Biochemist: Our target is a response regulator transcription factor from Burkholderiales, possibly just one domain of it: MNVLIVDDNQAAADLLRELLALQDHAAHCSYTAQQAIDAAAETAFDAALVDLVLPDLPGAELARRMRDQAGNKPLLLIAISGYGADEPGGTTAPGLFDHHLQKPIDFEDLDRILAPPAAR

The starting binder is a nanobody: DVQLVESGGGLVQPGGSLRLSCAASGFDLNKYTLGWFRQAPGKEREFIGAILWIAGTARYAVSEKGRFTISRDNSKNTLYLQMNSLRPEDTAVYYCAAVRITIGGMENPGNWSYWGQGTLVTVSS

Computed backbone of the complex, before any changes:
Amino acid sequence: MNVLIVDDNQAAADLLRELLALQDHAAHCSYTAQQAIDAAAETAFDAALVDLVLPDLPGAELARRMRDQAGNKPLLLIAISGYGADEPGGTTAPGLFDHHLQKPIDFEDLDRILAPPAAR
Amino acid sequence: DVQLVESGGGLVQPGGSLRLSCAASGFDLNKYTLGWFRQAPGKEREFIGAILWIAGTARYAVSEKGRFTISRDNSKNTLYLQMNSLRPEDTAVYYCAAVRITIGGMENPGNWSYWGQGTLVTVSS
């Protein structure tokens, strides 16, 4: 997959990129919502990992814009936060994100989400 | 049974060097991050750095000043900490730790699943 990582924590983003590369995914790091918007305009991504807390725009608002830009094209959106999906700070509009991962992230959970469907 | 055993601690003069070892057994290490912590008397455990075992890529605490190097020997299931230019402030019990591969929170000791017993390093004239 081509994967966009949106997280202002550069060390976490760099680790994610390294781990995704070990699973043969190409990952691009963006550290602000605007960088992510610009990257998505230039490259078609299959998935995006979006930190809900970003310096310039809430991650949920970024996700909404990315859905609008993608139109009918498939885009797997994964929310990342320090909160559970049902907690204050982690809650997003229903259907906006396909998955939610709470920090610290177990990489096996992410790898399972990004894996292709089981072979027929 | 899973086990981490540190060795190589001892007395060293200021400015000296020391290499610590951590023998790991009972792990599928390619599924783990291994790391080093230290605890000086009366202080909290301090993260030094960690290695993603499968890739051999080391990462260090933000406060680390480049005197310490983490490496591993995949054939011996052994983690290393090379310490150079040692100072009296480096006196501590040094711990090896292991956790499944996770993103975020590595500097928090509470996020680590397995610990060795520690090895004492004393830096004194």
């Amino acid at each position: 997959m081509n994967v966009l990582i949106v997280d202002d924590n550069q060390a976490a983003a760099d680790l994610l990129r390294e781990l995704l590369a070990l699973q043969d995914h190409a990952a691009h790091c963006s550290y602000t919502a605007q960088q992510a918007i610009d990257a998505a305009a230039e490259t078609a991504f299959d998935a995006a990992l979006v930190d809900l807390v970003l310096p310039d725009l809430p991650g949920a608002e970024l996700a909404r814009r990315m859905r609008d830009q993608a139109g009918n094209k498939p885009l797997l959106l994964i929310a990342i936060s320090g909160y559970g999906a049902d907690e204050p700070g982690g809650t997003t509009a229903p259907g906006l994100f396909d998955h939610h991962l709470q920090k610290p992230i177990d990489f096996e959970d992410l790898d399972r989400i990004l894996a292709p469907p089981a072979a027929r | 049974d899973v086990q981490l055993v540190e060795s190589g601690g001892g007395l060293v003069q200021p400015g000296g060097s020391l290499r610590l070892s951590c023998a790991a057994s009972g792990f599928d290490l390619n599924k783990y991050t291994l790391g080093w912590f230290r605890q000086a008397p009366g202080k909290e455990r301090e993260f030094i750095g960690a290695i993603l075992w499968i890739a051999g890529t080391a990462r260090y605490a933000v406060s680390e000043k480049g005197r310490f190097t983490i490496s591993r020997d995949n054939s011996k299931n052994t983690l290393y900490l090379q310490m150079n230019s040692l100072r009296p402030e480096d006196t501590a019990v040094y711990y090896c730790a292991a956790v499944r591969i996770t993103i975020g929170g590595m500097e928090n000791p509470g996020n680590w699943s397995y610990w060795g017993q520690g090895t004492l390093v004393t830096v004194s004239s």

Where do they meet?

Structural biologist: On a largely hydrophobic helical surface that includes the target's Leu15, Leu19 and Phe107, beside a loop running from Pro104 to Asp106. The nanobody reaches it with its CDR2 and CDR3 loops. Numbering is sequential along each chain, without an antibody scheme. All structures and binding outcomes here are computed, so experiments might show something different.

Biochemist: What would you expect from changing the binder's Thr102 to Gly?

Structural biologist: Much weaker predicted binding. Thr102, in CDR3, rests against the target's Ile105, whereas the variant has no reliable pose. Glycine removes that side chain and probably makes the loop floppier. The start remains the incumbent, our best design so far.

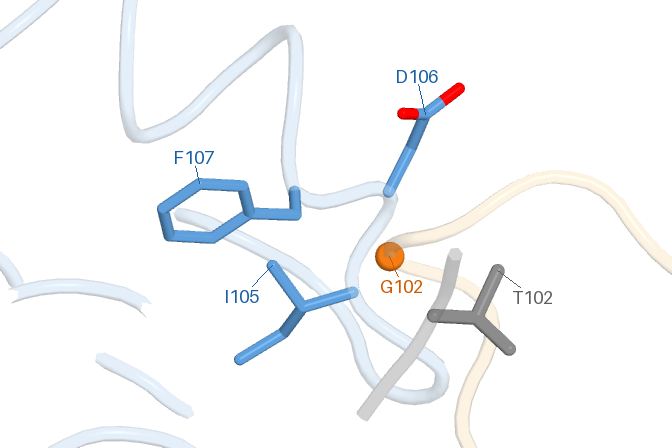
Thr102 to Gly, overlaid on the earlier pose near target Ile105, Asp106 and Phe107, with the old residue gray, the new orange and the target blue. Each close-up shows one of several predicted models, with close polar atoms joined by dashes; a bond that most other predictions lack is treated as absent in the text.

Biochemist: Give me a verdict on Thr57 to Ile: tighter, looser or the same?

Structural biologist: Looser, by prediction. Thr57, in CDR2, touches the target's Glu18 and hydrogen-bonds to it. Isoleucine lacks the hydroxyl, which may explain the loss, though its own contacts are uncertain.

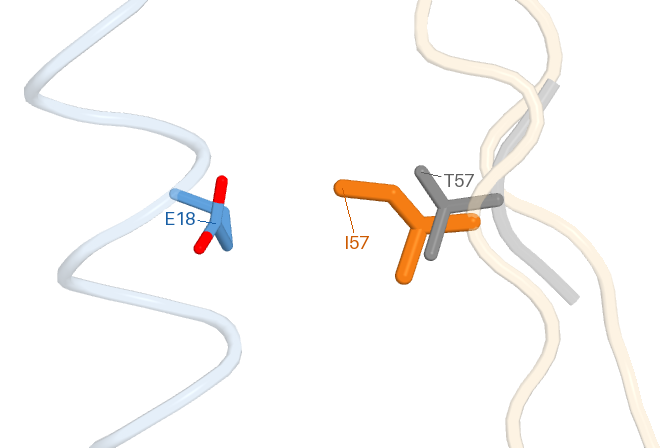
Thr57 to Ile, beside the target's Glu18.

Biochemist: After Leu52 to Trp, how does the binder compare with the incumbent?

Structural biologist: It is predicted to bind far worse. Leu52, in CDR2, lies against the target's Glu18 and Leu19. The variant cannot be placed with confidence, but I suspect the indole is too bulky to fit against that helix.

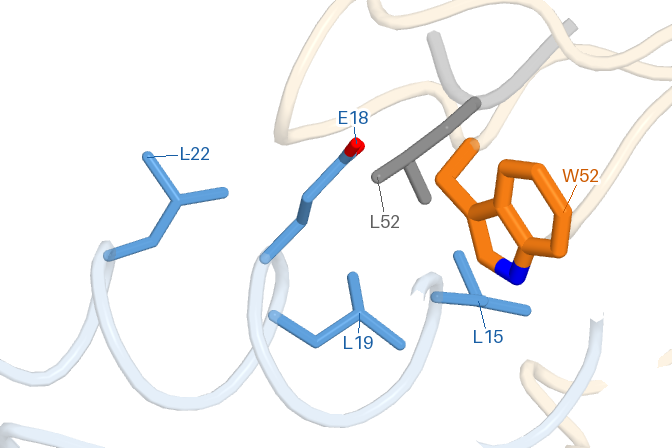
Leu52 to Trp, with target Leu15, Glu18, Leu19 and Leu22.

Biochemist: What does Ile103 to Leu do to the strength of the complex?

Structural biologist: It weakens the modelled complex greatly. Ile103, in CDR3, nestles among the target's Ala12, Leu15, Leu16, Leu19, Ile105 and Phe107, and its backbone hydrogen-bonds to that of Ile105. Leucine is similarly greasy but branches farther from the backbone, and it yields no dependable pose. That suggests shape matters in this pocket.

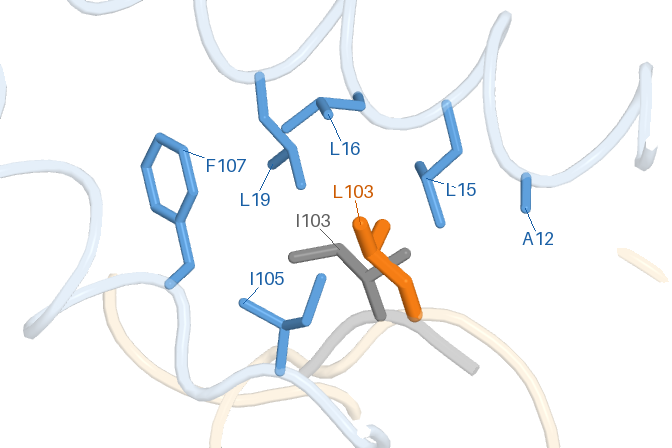
Ile103 to Leu, among target Ala12, Leu15, Leu16, Leu19, Ile105 and Phe107.

Biochemist: Does Ile103 to Met do anything to binding at all?

Structural biologist: Yes, predicted binding falls sharply, and the placement becomes uncertain. Methionine is hydrophobic too, but longer, unbranched and more flexible, so it may fill the pocket less neatly than isoleucine.

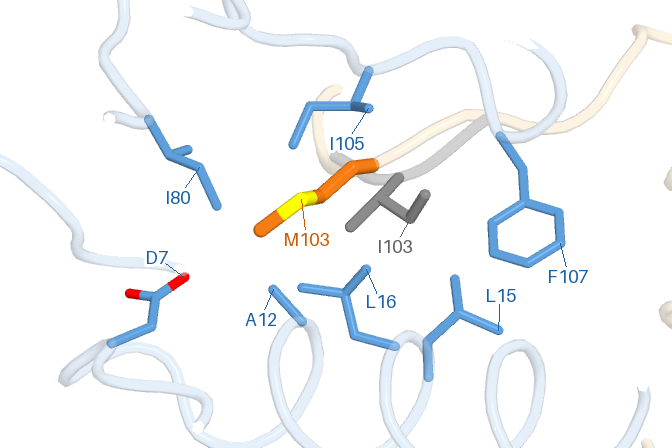
Ile103 to Met, overlaid on the earlier pose, with target residues including Ala12, Leu16, Ile80 and Ile105.

Biochemist: What would you expect from Thr57 to Val?

Structural biologist: Expect weaker binding. Valine has nearly threonine's shape but cannot offer a side-chain hydrogen bond to the target's Glu18. Together with the isoleucine variant, this points to a useful hydroxyl in the starting design, although there is no trustworthy pose to confirm it.

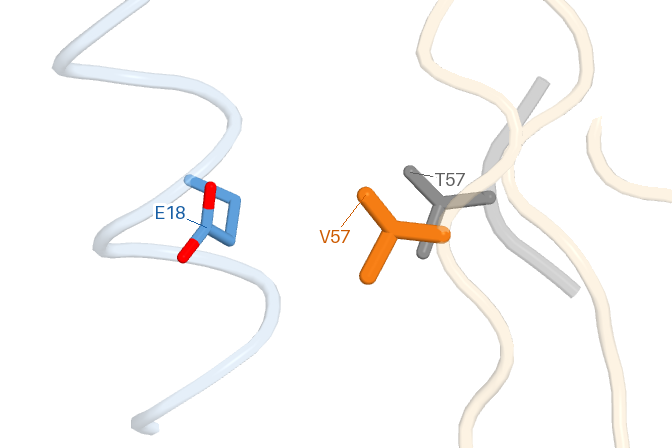
Thr57 to Val, beside the target's Glu18.

Biochemist: Your verdict on Gly104 to Glu in the binder?

Structural biologist: Much looser in the prediction. This CDR3 glycine only grazes the target's Pro104, and glutamate's contacts are unresolved, so contacts explain little. The loop may need glycine's backbone freedom, or lack room for a charged side chain.

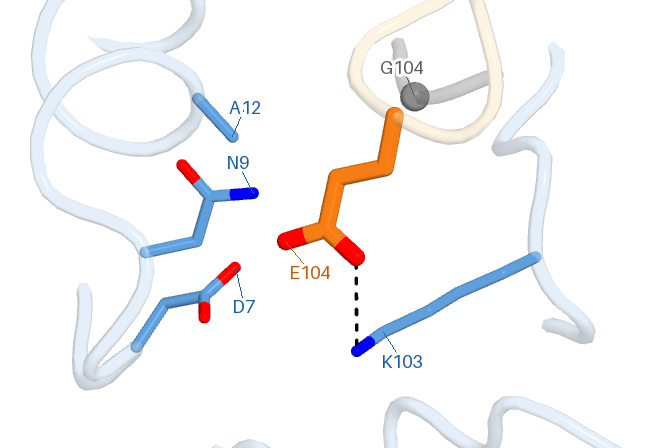
Gly104 to Glu, with target Asp7, Asn9, Ala12 and Lys103.

Biochemist: How does Ile103 to Pro compare with the incumbent?

Structural biologist: Its computed binding is far worse, with no settled pose. Proline lacks both isoleucine's reach and a backbone NH, so it could spoil the pocket packing and the backbone pairing with the target's Ile105. The start is still the incumbent.

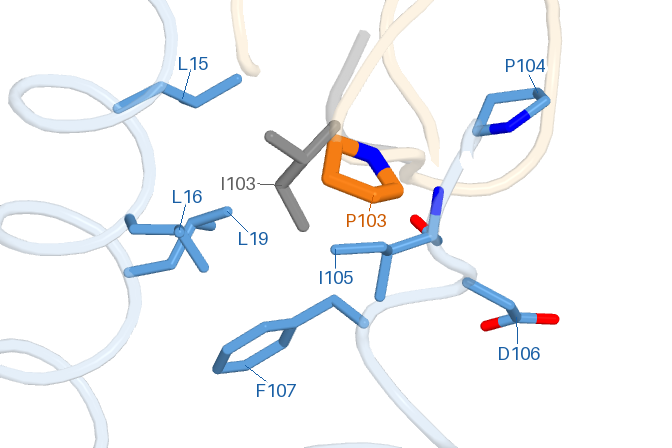
Ile103 to Pro, overlaid on the earlier pose, with target Leu15, Leu16, Leu19 and Pro104 through Phe107.

Biochemist: What does Thr102 to Ile do to the complex?

Structural biologist: It is predicted to strengthen it. Isoleucine keeps threonine's contact with the target's Ile105 and also reaches Pro104. Unlike glycine, it preserves branching next to the backbone, which probably supports an extended loop while the extra hydrocarbon covers the proline ring. This variant becomes the incumbent.

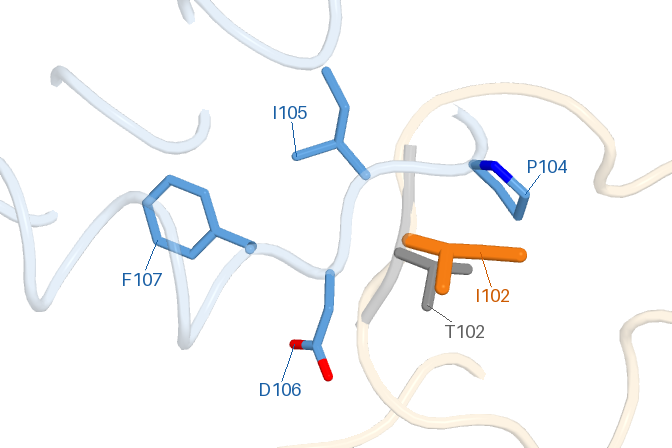
Thr102 to Ile, alongside target Pro104, Ile105, Asp106 and Phe107.

Biochemist: On that background, does Ala55 to Leu do anything?

Structural biologist: Yes, it strengthens predicted binding. Ala55, in CDR2, only brushes the target's Glu18 and Leu22, while leucine settles against Glu18, Leu19 and Leu22. Nearby, the binder's Leu52 gains contact with target Leu15, and its Ile54 with target Leu22. Thr57 loses its hydrogen bond to Glu18, so that bond seems dispensable here, perhaps outweighed by better hydrophobic coverage of the helix. The incumbent now carries Leu55 and Ile102.

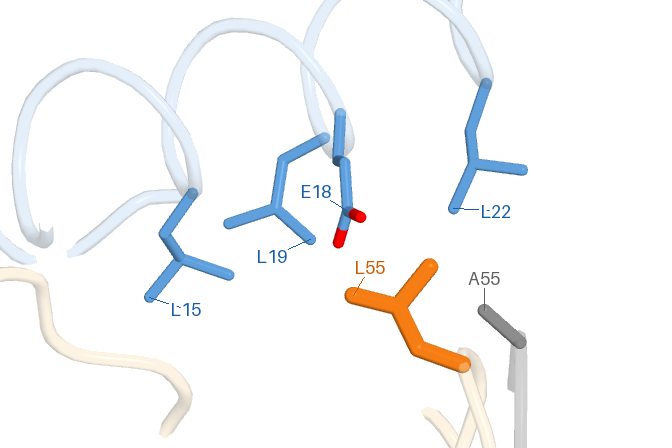
Ala55 to Leu, with target Leu15, Glu18, Leu19 and Leu22.

Biochemist: What would you expect from Leu52 to Ala?

Structural biologist: Expect stronger binding. In the incumbent, Leu52 leans on the target's Leu15 and Leu19, whereas alanine scarcely reaches Leu15. The binder's Ile103 also shifts its packing toward target Leu15 and away from Leu19 and Phe107. Those contacts don't readily explain a gain. A small residue may let the neighboring loops seat more comfortably, which would also fit the tryptophan result. Ala52 joins the incumbent.

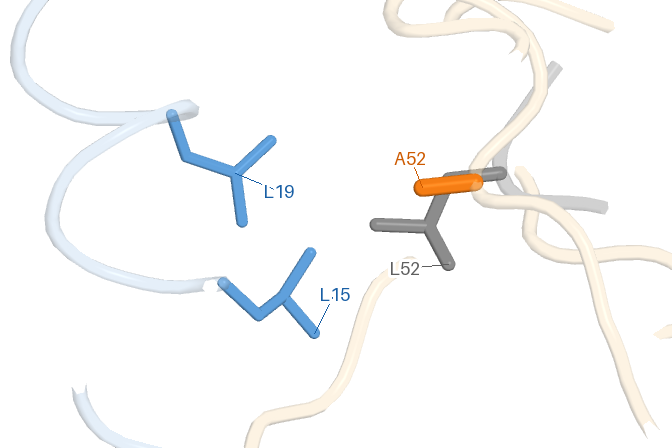
Leu52 to Ala, with the target's Leu15 and Leu19.

Biochemist: Tighter, looser or the same for Leu55 to Arg?

Structural biologist: Far looser, as modelled. Leucine covers the target's Glu18, Leu19 and Leu22, and arginine gives no convincing pose. One might imagine a salt bridge to Glu18, but a long, charged side chain probably suits the neighboring leucines poorly.

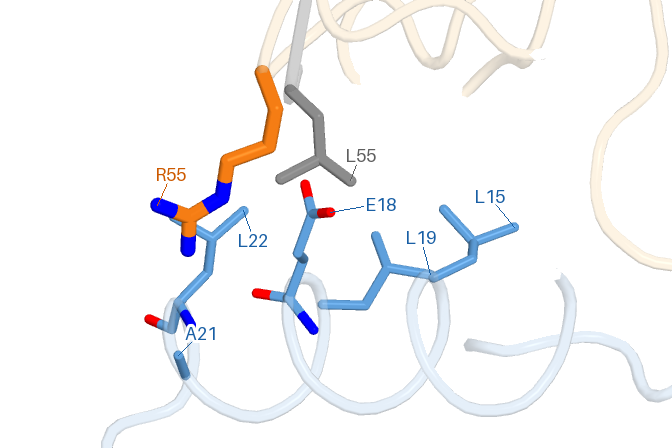
Leu55 to Arg, overlaid on the earlier pose, with target Leu15, Glu18, Leu19, Ala21 and Leu22.

Biochemist: After Leu55 to Asp, how does the binder compare with the incumbent?

Structural biologist: It is predicted to bind much worse. Leucine's packing is gone, and aspartate puts a negative charge close to the target's Glu18. Repulsion likely adds to the cost of uncovering the hydrophobic patch.

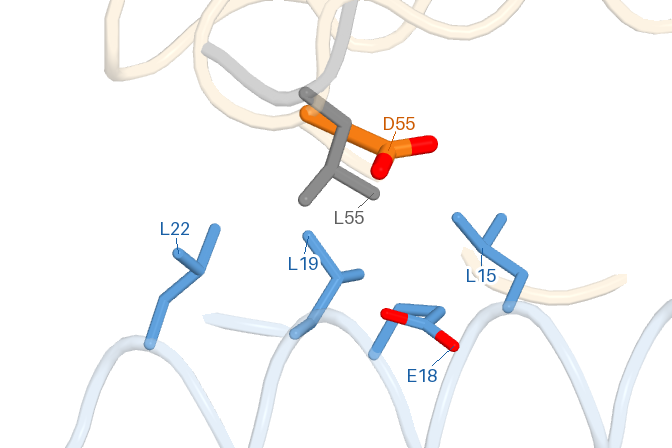
Leu55 to Asp, with target Leu15, Glu18, Leu19 and Leu22.

Biochemist: What does Leu55 to Asn do to the strength of the complex?

Structural biologist: It weakens the computed complex greatly. Asparagine hydrogen-bonds to the target's Glu18 but gives up leucine's packing, and the binder's Ile101 loses contact with target Leu19. Positive, negative and neutral polar replacements all fare badly, so I infer that hydrophobic contact is what counts at this position.

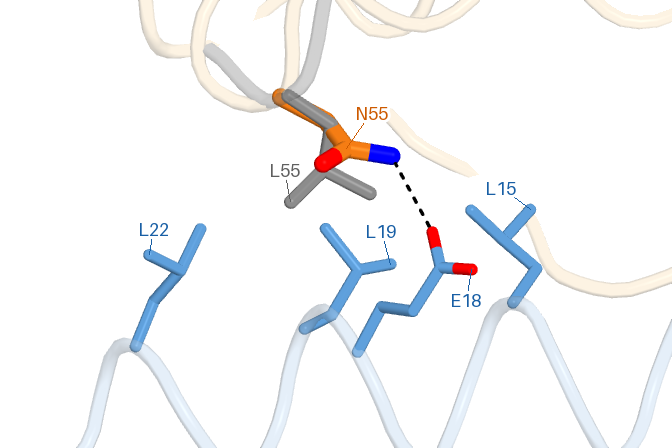
Leu55 to Asn, with target Leu15, Glu18, Leu19 and Leu22.

Biochemist: Does Arg59 to Trp change binding at all?

Structural biologist: Yes, predicted binding weakens, so the incumbent stands. At this CDR2 position both side chains lie against the target's Leu15, and the contacts leave the difference unexplained. Arginine's flexible stem may simply fit better than a rigid ring.

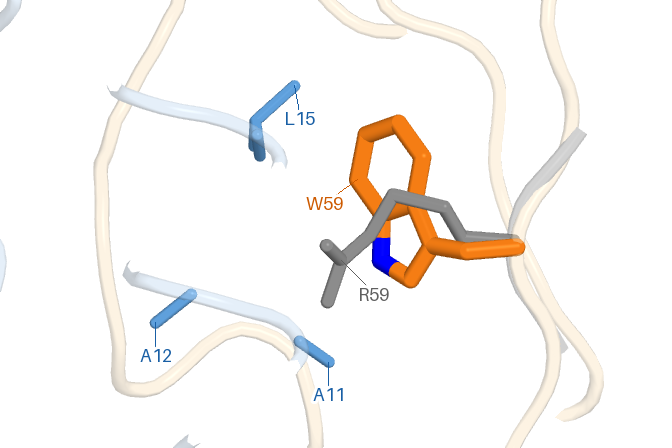
Arg59 to Trp, with target Ala11, Ala12 and Leu15.

Biochemist: Which design comes out best overall?

Structural biologist: The one combining Thr102 to Ile, Ala55 to Leu and Leu52 to Ala. It is predicted to bind far better than the start, and its interface is modelled with confidence. Its sequence is: DVQLVESGGGLVQPGGSLRLSCAASGFDLNKYTLGWFRQAPGKEREFIGAIAWILGTARYAVSEKGRFTISRDNSKNTLYLQMNSLRPEDTAVYYCAAVRIIIGGMENPGNWSYWGQGTLVTVSS

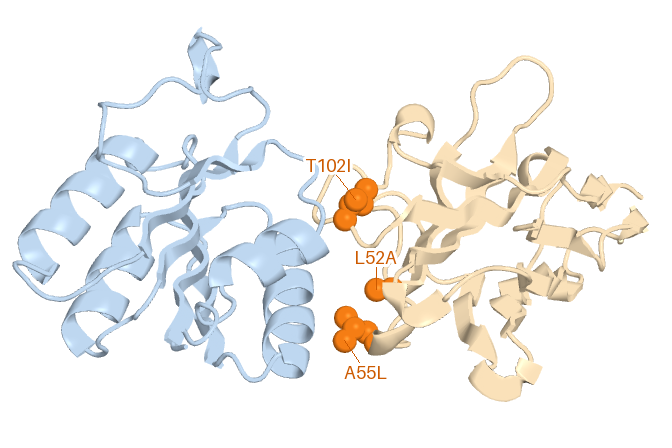
The whole final complex, with the target pale blue, the binder pale orange and the side chains that differ from the start as orange spheres.

Biochemist: So what does this target want from a binder?

Structural biologist: The predictions favor a hydrophobic CDR3 stretch that pairs with the target's backbone, binder Ile101 with target Phe107 and binder Ile103 with target Ile105. The Ile101 side chain meets the target's Leu19 and Phe107, Ile102 covers its Pro104 and Ile105, and Ile103 sits among its Ala12, Leu15, Leu16 and Ile105. Beside them, the binder's Arg100 forms salt bridges with target Asp106 and Glu108, though no variant tests Arg100 or Ile101.

In CDR2, they favor leucine at 55 over the target's Glu18, Leu19 and Leu22, with the binder's Ile54 alongside, a small residue at 52, and arginine over tryptophan at 59. They disfavor polar or charged residues at 55, bulk at 52, glycine at 102, glutamate in place of Gly104, and even close hydrophobic substitutes for Ile103. Threonine is preferred to valine or isoleucine at 57, at least while it hydrogen-bonds to the target's Glu18.